# A nanobody against a PemK/MazF family toxin

A proline sits in an exposed strand of this target, a type II toxin-antitoxin PemK/MazF family toxin from Gammaproteobacteria. Beside the strand lies a helix bearing glutamates, leucines and lysines.

Target sequence: MLKFQPKANTIVMCDFKGFIVPEMVKNRPALVIKKNNQNAKLVTILPISTTKPEPMSEMHIPIAGPIDGKEAWIKCDMLTTVCIERLDRLKIRKDNKNEWVVKSLEDETFELVKKTIAKYFNF

Starting nanobody: QVQLVESGGGLVQAGDSLRLSCAASGRTSNFFRSGWFRQALGKEREFVAVIYMNGDVTYYTDSVKGRFTISRDNAKNTVYLQMNSLKPEDTAVYYCARQRLAIFTGIKDESSYDYWGQGTQVTVSS

In silico complex, binder last:
């Protein structure tokens, strides 16, 4: 569990326990979009999923999975605010050891993500 | 697999315009971004321009800003580079490139791109 808000553009693990299908319901990577400035326990995120969207749209940004490099999608139509207690750092298996890593999108890609969210909301 | 074919190169005078095309053939899928690179004789290949999958997000190297415009036509699976006010310094082989998945390397890093065209020569005389 994280003790502090991750920065915008940080990729974290999120435990979606208690969500209901077709919501995200598994432990999955997520991209932090915004820290809540009024509540230090809240952040707004987008899930990253290996489930191919059907139908595919511009709201689904293809990404190499942050853990295994396999095809995944940032789902820009599923913006969600969660408590930081749902969040953890990414863990990658390397050389028979678990290694905690920090990953972020390059600035231009994160700008694309933000513009895609704005389009979804018709802003 | 995707094959990229550039066209539209040629010999022009300084101040002229050219439009390069990059048509994708074979099995087409969504792409994350598509770009143009160029390589002048005796130089390293360099980034020129990139367009992202939603088409509204573009970036250019400084030397071409305001003169070059990258665009796309999804129906034709084609990306264009409109090159205006050409200068002798723009003389190069122009390559199109396509990246299928976002990764953690930048737009100028050639290793970010999965598919490359064979190149088209642009020559700008004084």
């Amino acid at each position: 569990m994280l003790k502090f808000q991750p920065k915008a553009n940080t990729i974290v693990m999120c435990d979606f326990k208690g969500f209901i299908v077709p919501e995200m319901v598994k432990n999955r990577p997520a991209l932090v979009i915004k820290k809540n400035n009024q509540n230090a326990k809240l952040v707004t995120i987008l899930p990253i999923s290996t489930t191919k969207p059907e139908p595919m749209s511009e709201m689904h940004i293809p990404i190499a999975g942050p853990i295994d490099g396999k095809e995944a999608w940032i789902k820009c139509d599923m913006l969600t605010t969660v408590c930081i207690e749902r969040l953890d750092r990414l863990k990658i298996r390397k050389d028979n050891k678990n290694e905690w890593v920090v990953k972020s999108l390059e600035d231009e890609t994160f700008e694309l993500v933000k513009k895609t969210i704005a389009k979804y909301f018709n802003f | 697999q995707v094959q990229l074919v550039e066209s539209g190169g040629g010999l022009v005078q300084a101040g002229d315009s050219l439009r390069l095309s990059c048509a994708a053939s074979g099995r087409t899928s969504n792409f994350f971004r598509s770009g143009w690179f160029r390589q002048a004789l005796g130089k390293e290949r360099e980034f020129v321009a990139v367009i992202y999958m939603n088409g509204d997000v573009t970036y250019y190297t400084d030397s071409v800003k305001g003169r070059f415009t990258i665009s796309r036509d999804n129906a034709k699976n084609t990306v264009y580079l409109q090159m205006n006010s050409l200068k002798p310094e723009d003389t190069a082989v122009y390559y199109c490139a396509r990246q299928r998945l976002a990764i953690f390397t930048g737009i100028k890093d050639e290793s970010s791109y999965d598919y490359w065209g064979q190149g088209t020569q642009v020559t700008v005389s004084s």

All structures and binding effects here are computed predictions, with no experiment behind them. Numbering runs sequentially along each chain, not by an antibody scheme. Each candidate mutates the parent, the best nanobody so far, and is compared with it.

## The Pro62 strand and neighboring helix

The first candidate is Asp56Gly/Ala102Leu. Asp56 in CDR2 has no steady contact, while Ala102 in CDR3 forms backbone hydrogen bonds with target Pro62 and Ala64 and rests against Ile63. Computed binding falls sharply, and no reliable pose emerges. Paired backbones leave little room, so leucine may crowd the strand, though the glycine could also contribute.

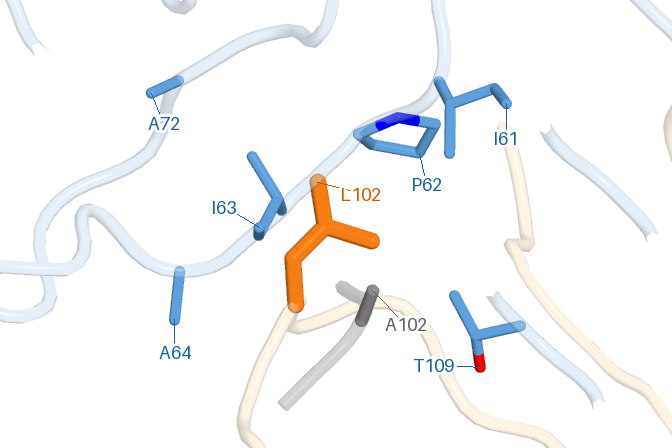
Ala102Leu is overlaid on the parent's pose near target Pro62, Ile63 and Ala64, with the old side chain gray, the new one orange and target residues blue. Here and below, any dashes link polar atoms that lie close in one sampled model; the text goes by what most predictions agree on, which may be fewer bonds.

Asn54Gln/Tyr59Arg changes two CDR2 residues. Asn54 grazes target Glu58, Leu112, Thr116 and Lys119, and Tyr59 lies against target Glu108. Computed binding holds about level, and the parent stays. Gln54 hydrogen-bonds to the target's Glu58 backbone, and Arg59 forms salt bridges with Glu108 and Glu111. Such exposed polar contacts may only repay the cost of displacing water.

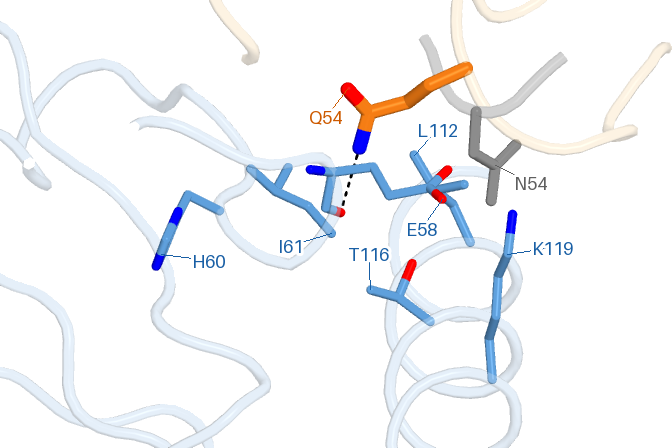
Asn54Gln is shown near target Glu58, His60 and Leu112.

In Phe32Trp/Asp56Tyr, the CDR1 phenylalanine starts out nestled against target Ile61, Thr109 and Leu112, while Asp56 has no lasting partner. Computed binding goes down, and the pose is uncertain. Tryptophan may be too large for the space between strand and helix, but its effect cannot be separated from the tyrosine's.

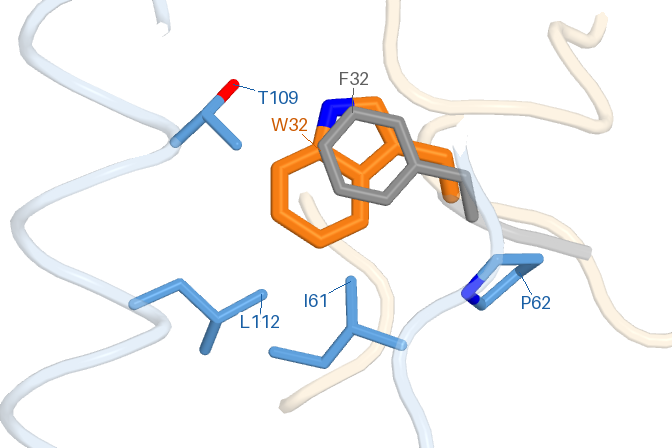
Phe32Trp is shown among target Ile61, Pro62, Thr109 and Leu112.

Gly55Leu/Thr105Val replaces a CDR2 glycine with no steady contact and a CDR3 threonine that brushes target Glu106. Computed binding goes up, making this the parent. Leu55 settles against target Glu58, Lys115, Thr116 and Lys119, while Val105 remains peripheral. Lysines have long hydrocarbon stems, and covering them with leucine plausibly helps, although neither mutation is tested alone.

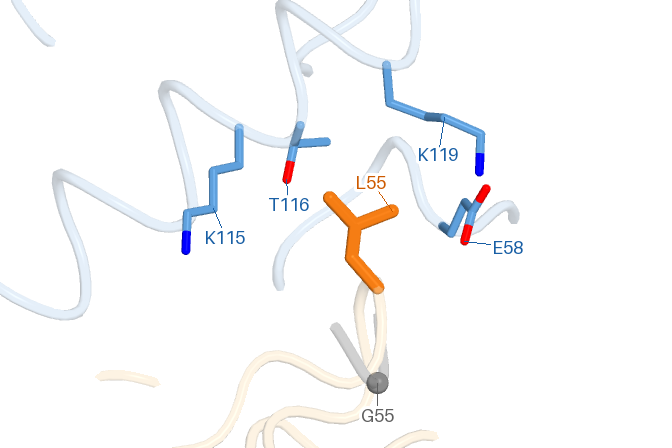
Gly55Leu is shown beside target Glu58, Lys115, Thr116 and Lys119.

## CDR3 and the Glu106 loop

Ile103Leu/Ile107Val alters two CDR3 isoleucines, the first skimming target Ala64 and the second leaning on target Glu108. Computed binding rises, and both mutations carry forward. Leu103 lightly touches target Ala64 and Leu105, and Val107 meets Glu106 as well as Glu108. Binder Tyr52 gains a hydrogen bond to target Thr109, while binder Arg33 loses its salt bridge to Glu106. The shifts suggest a resettling of the whole interface.

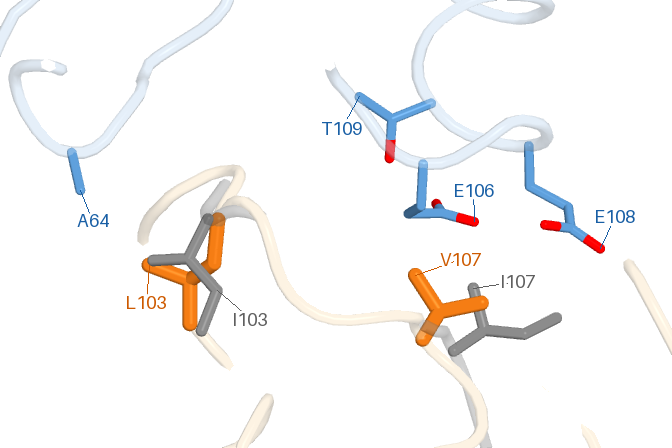
Ile107Val and Ile103Leu are shown with target Ala64, Glu106, Glu108 and Thr109.

Next comes Arg33Tyr/Phe104Gly. Arg33 in CDR1 now lacks a steady partner, whereas Phe104 covers target Ile11, Ile63, Pro66, Lys103 and Leu105. The result is a steep drop in computed binding, without a dependable pose. A hydrophobic patch loses its covering ring and a positive charge disappears near an acidic surface, but the pair does not reveal which matters.

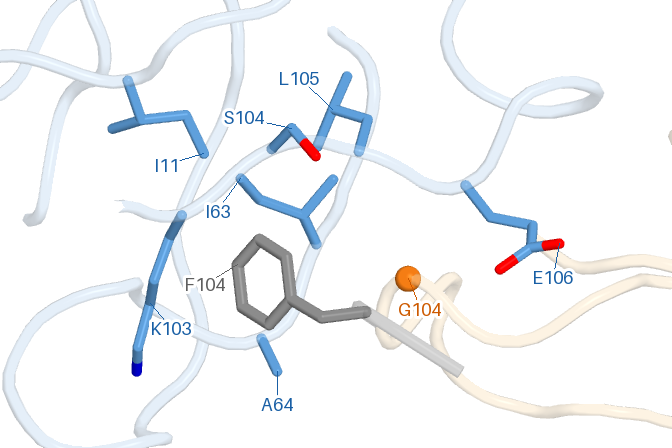
Phe104Gly is shown by target Ile11, Ile63, Lys103 and Leu105.

## The helix face

Phe32Tyr/Leu55Tyr mutates a ring contacting target Ile61, Pro62 and Leu112, and a leucine lying along target Leu112, Lys115, Thr116 and Lys119. Computed binding goes far down. Tyr32 keeps the same partners, but Tyr55 leaves the lysines for Glu58, Ile61 and Leu112. Binder Asn54 loses its hydrogen bond to the Glu58 backbone, and both it and binder Val57 lose their packing on Leu112. The larger residue at 55 may be displacing its CDR2 neighbors.

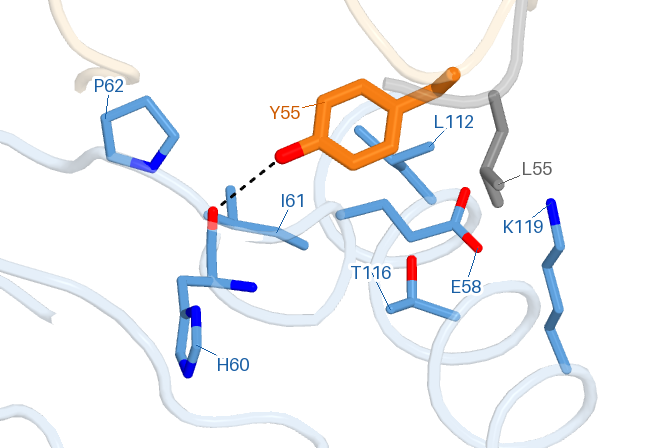
Leu55Tyr is shown near target Glu58, Ile61, Leu112 and Lys119.

With Tyr59Arg/Gly106Lys, the outgoing tyrosine rests on target Glu108 and the CDR3 glycine just reaches target Glu106. A large fall in computed binding follows. Arg59 makes a salt bridge with Glu108, but binder Lys106 hardly engages the target, and binder Tyr52 trades hydrogen bonds to Glu106 and Thr109 for one to Glu108. Since Arg59 appeared earlier in a neutral pair, suspicion leans toward losing the flexible glycine.

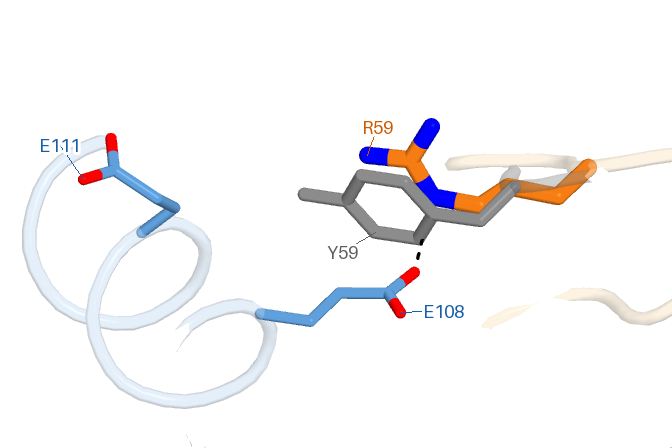
Tyr59Arg is shown facing target Glu108 and Glu111.

## CDR3 and CDR1 along the strand

Arg100Trp/Ala102Leu replaces an arginine that currently only grazes target Pro62 and the alanine whose backbone pairs with target Pro62 and Ala64. Computed binding drops heavily, leaving no trustworthy pose. Both candidates containing Leu102 fare this way, consistent with crowding at the strand, though tryptophan adds bulk of its own.

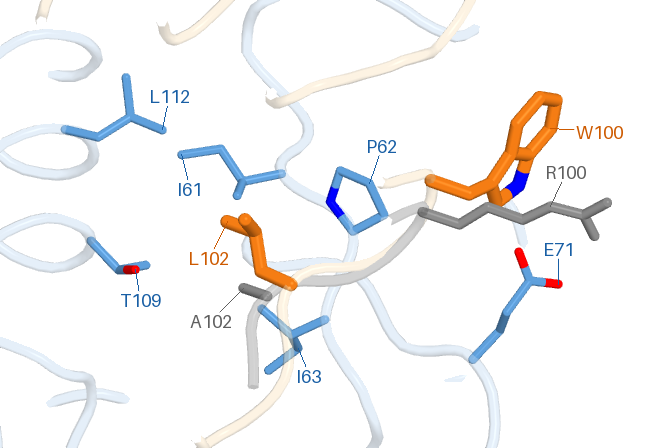
Ala102Leu and Arg100Trp are shown near target Pro62, Ile63 and Glu71.

Phe32Leu/Phe104Gly removes two rings, one against target Ile61, Pro62 and Leu112, the other over the patch around target Ile11 and Leu105. Computed binding goes up, and this becomes the parent. Leu32 makes only light contacts, while the Gly104 backbone hydrogen-bonds to target Glu106. Binder Arg33 regains its Glu106 salt bridge, and binder Tyr52 and Asn54 add hydrogen bonds to the target backbone at Thr109 and His60, respectively. Binder Ala102 loses its bond to Pro62.

Smaller side chains may let the loops seat differently. Gly104 is evidently tolerable here, so its earlier poor showing may reflect Arg33Tyr or the ring then present at 32.

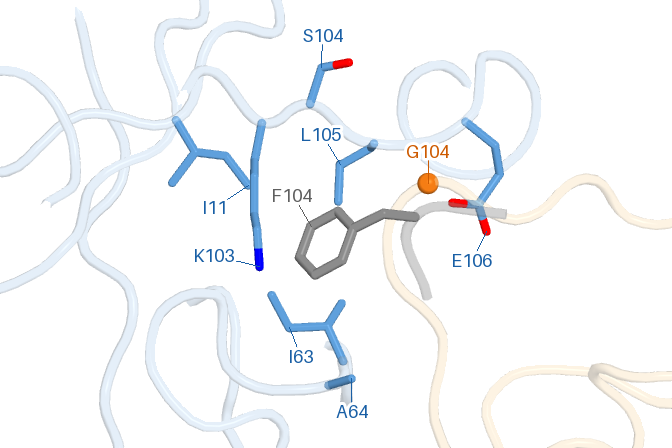
Phe104Gly is shown with target Ile11, Ile63, Leu105 and Glu106.

Leu32Arg/Tyr59Asp puts charges in place of a leucine loosely touching target Ile61, Pro62, Glu106, Thr109 and Leu112, and the tyrosine on target Glu108. Computed binding plunges, and the model finds no convincing pose. Arginine would enter a largely nonpolar space and aspartate would face a like charge, so either could be responsible.

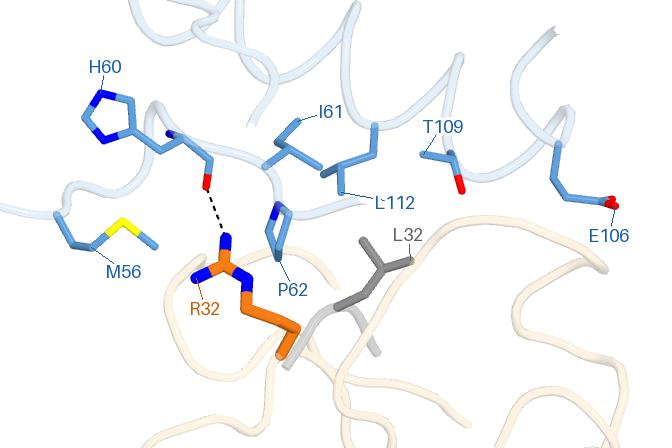
Leu32Arg is shown among target Ile61, Pro62, Glu106 and Leu112.

Before Asn30Ser/Val105Thr, Asn30 in CDR1 brushes target Lys52, Met56, Pro62, Glu71 and Trp73, and the Val105 backbone hydrogen-bonds to target Glu106. Computed binding declines. Ser30 has no steady contact, Thr105 loses that hydrogen bond, and the bonds from binder Gly104 to Glu106 and Ala102 to Ala64 also vanish. Valine may help hold CDR3 in shape, though the serine's share is unknown.

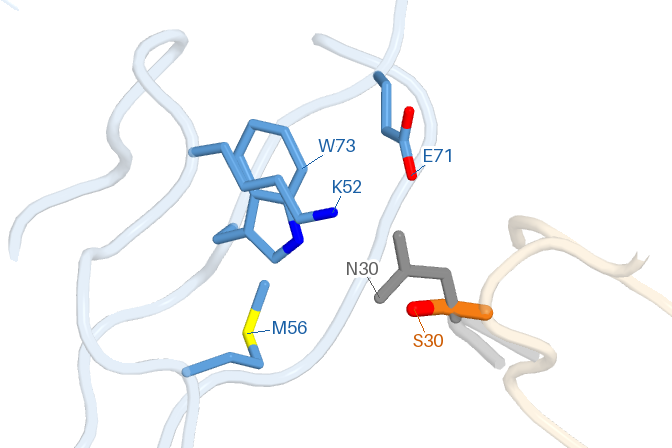
Asn30Ser is shown near target Lys52, Met56, Glu71 and Trp73.

## Around Thr109, Leu112 and Glu108

Leu32Phe/Gly106Glu exchanges the leucine sitting loosely between strand and helix, and the glycine skimming target Glu106 and Glu108. Computed binding goes down sharply. Phe32 presses on target Ile61, Thr109 and Leu112, but binder Tyr52 loses its packing and hydrogen bonds at Thr109. The new glutamate scarcely touches target Glu106. The ring may displace Tyr52, while the acid could repel nearby glutamates or stiffen CDR3.

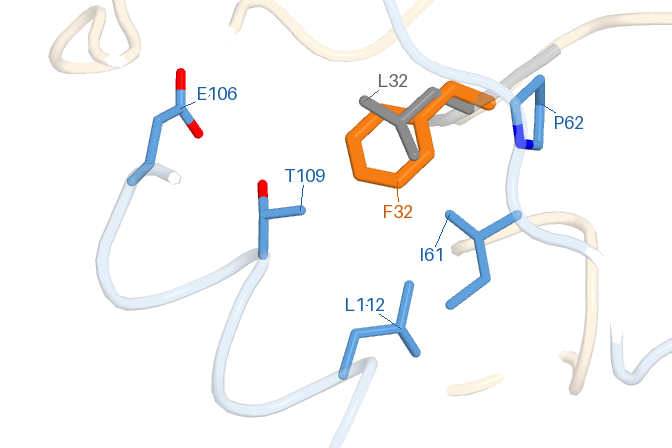
Leu32Phe is shown against target Ile61, Thr109 and Leu112.

Arg33Phe/Leu55Gly replaces an arginine bonded to target Glu106 and Thr109 and the leucine lying on target Lys115 and Lys119. Computed binding ends far below the parent's, with no secure pose. Neither replacement can reproduce those interactions. The starting nanobody docked with Gly55, so losing the arginine may better explain the uncertain pose.

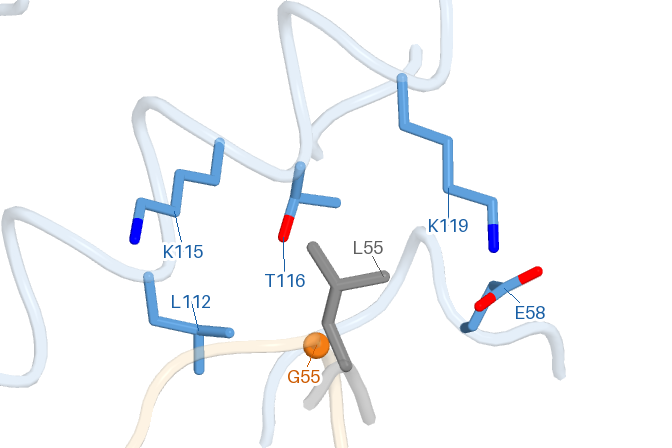
Leu55Gly is overlaid on the parent's pose beside target Leu112, Lys115 and Lys119.

Val57Ala/Val107Thr changes the valines resting on target Leu112 and Glu108, respectively. Down goes computed binding, by a wide margin, and the pose is unresolved. Alanine shortens one nonpolar contact and threonine makes the other more polar, so both may weaken the packing along the helix.

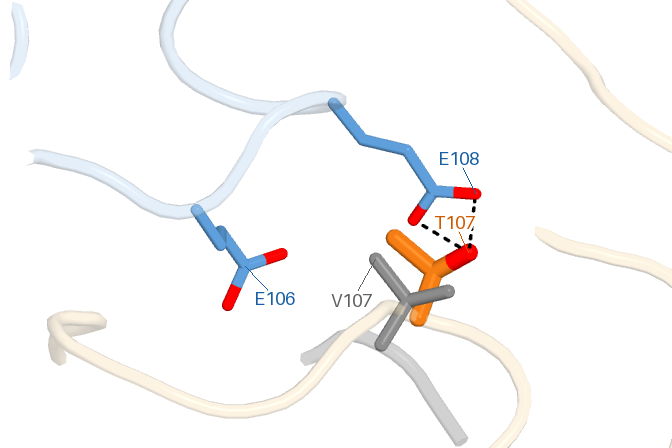
Val107Thr is shown next to target Glu106 and Glu108.

## The whole interface

The best design carries Phe32Leu/Gly55Leu/Ile103Leu/Phe104Gly/Thr105Val/Ile107Val. Its computed binding is far above the starting nanobody's, and its interface is confidently predicted.

Final nanobody: QVQLVESGGGLVQAGDSLRLSCAASGRTSNFLRSGWFRQALGKEREFVAVIYMNLDVTYYTDSVKGRFTISRDNAKNTVYLQMNSLKPEDTAVYYCARQRLALGVGVKDESSYDYWGQGTQVTVSS

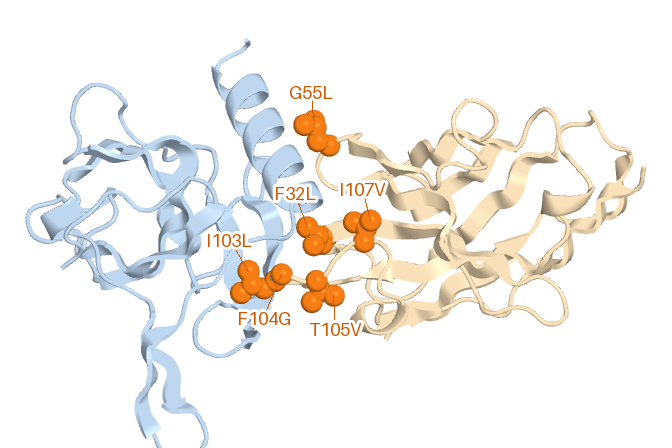
The final complex shows the target in pale blue and the binder in pale orange, with side chains that differ from the start as orange spheres.

Along the target's strand, the predictions favor a close-fitting CDR3: Leu101 on Pro62 through Ala64, a small Ala102 pairing with the Ala64 backbone, and Arg100 reaching Glu71. Binder Leu103 covers target Ile11, Pro66 and Leu105. Target Glu106 takes a salt bridge from Arg33 and hydrogen bonds from the backbones of Gly104 and Val105.

On the helix, they favor Tyr52 packing and hydrogen-bonding at target Thr109, with modest nonpolar side chains around it: Val57 on Leu112, Leu55 on Lys115 and Lys119, and Val107 joining Tyr59 on Glu108. Binder Asn54 supplies hydrogen bonds to the target backbone at Glu58 and His60.

Because mutations come in pairs, the cautions are tentative. The predictions lean against bulk at binder 102, tryptophan, tyrosine or arginine at 32, aromatics at 33 or 55, an acid at 59, and a charge replacing Gly106. Extra salt bridges to the helix's glutamates bring no evident gain in computed binding.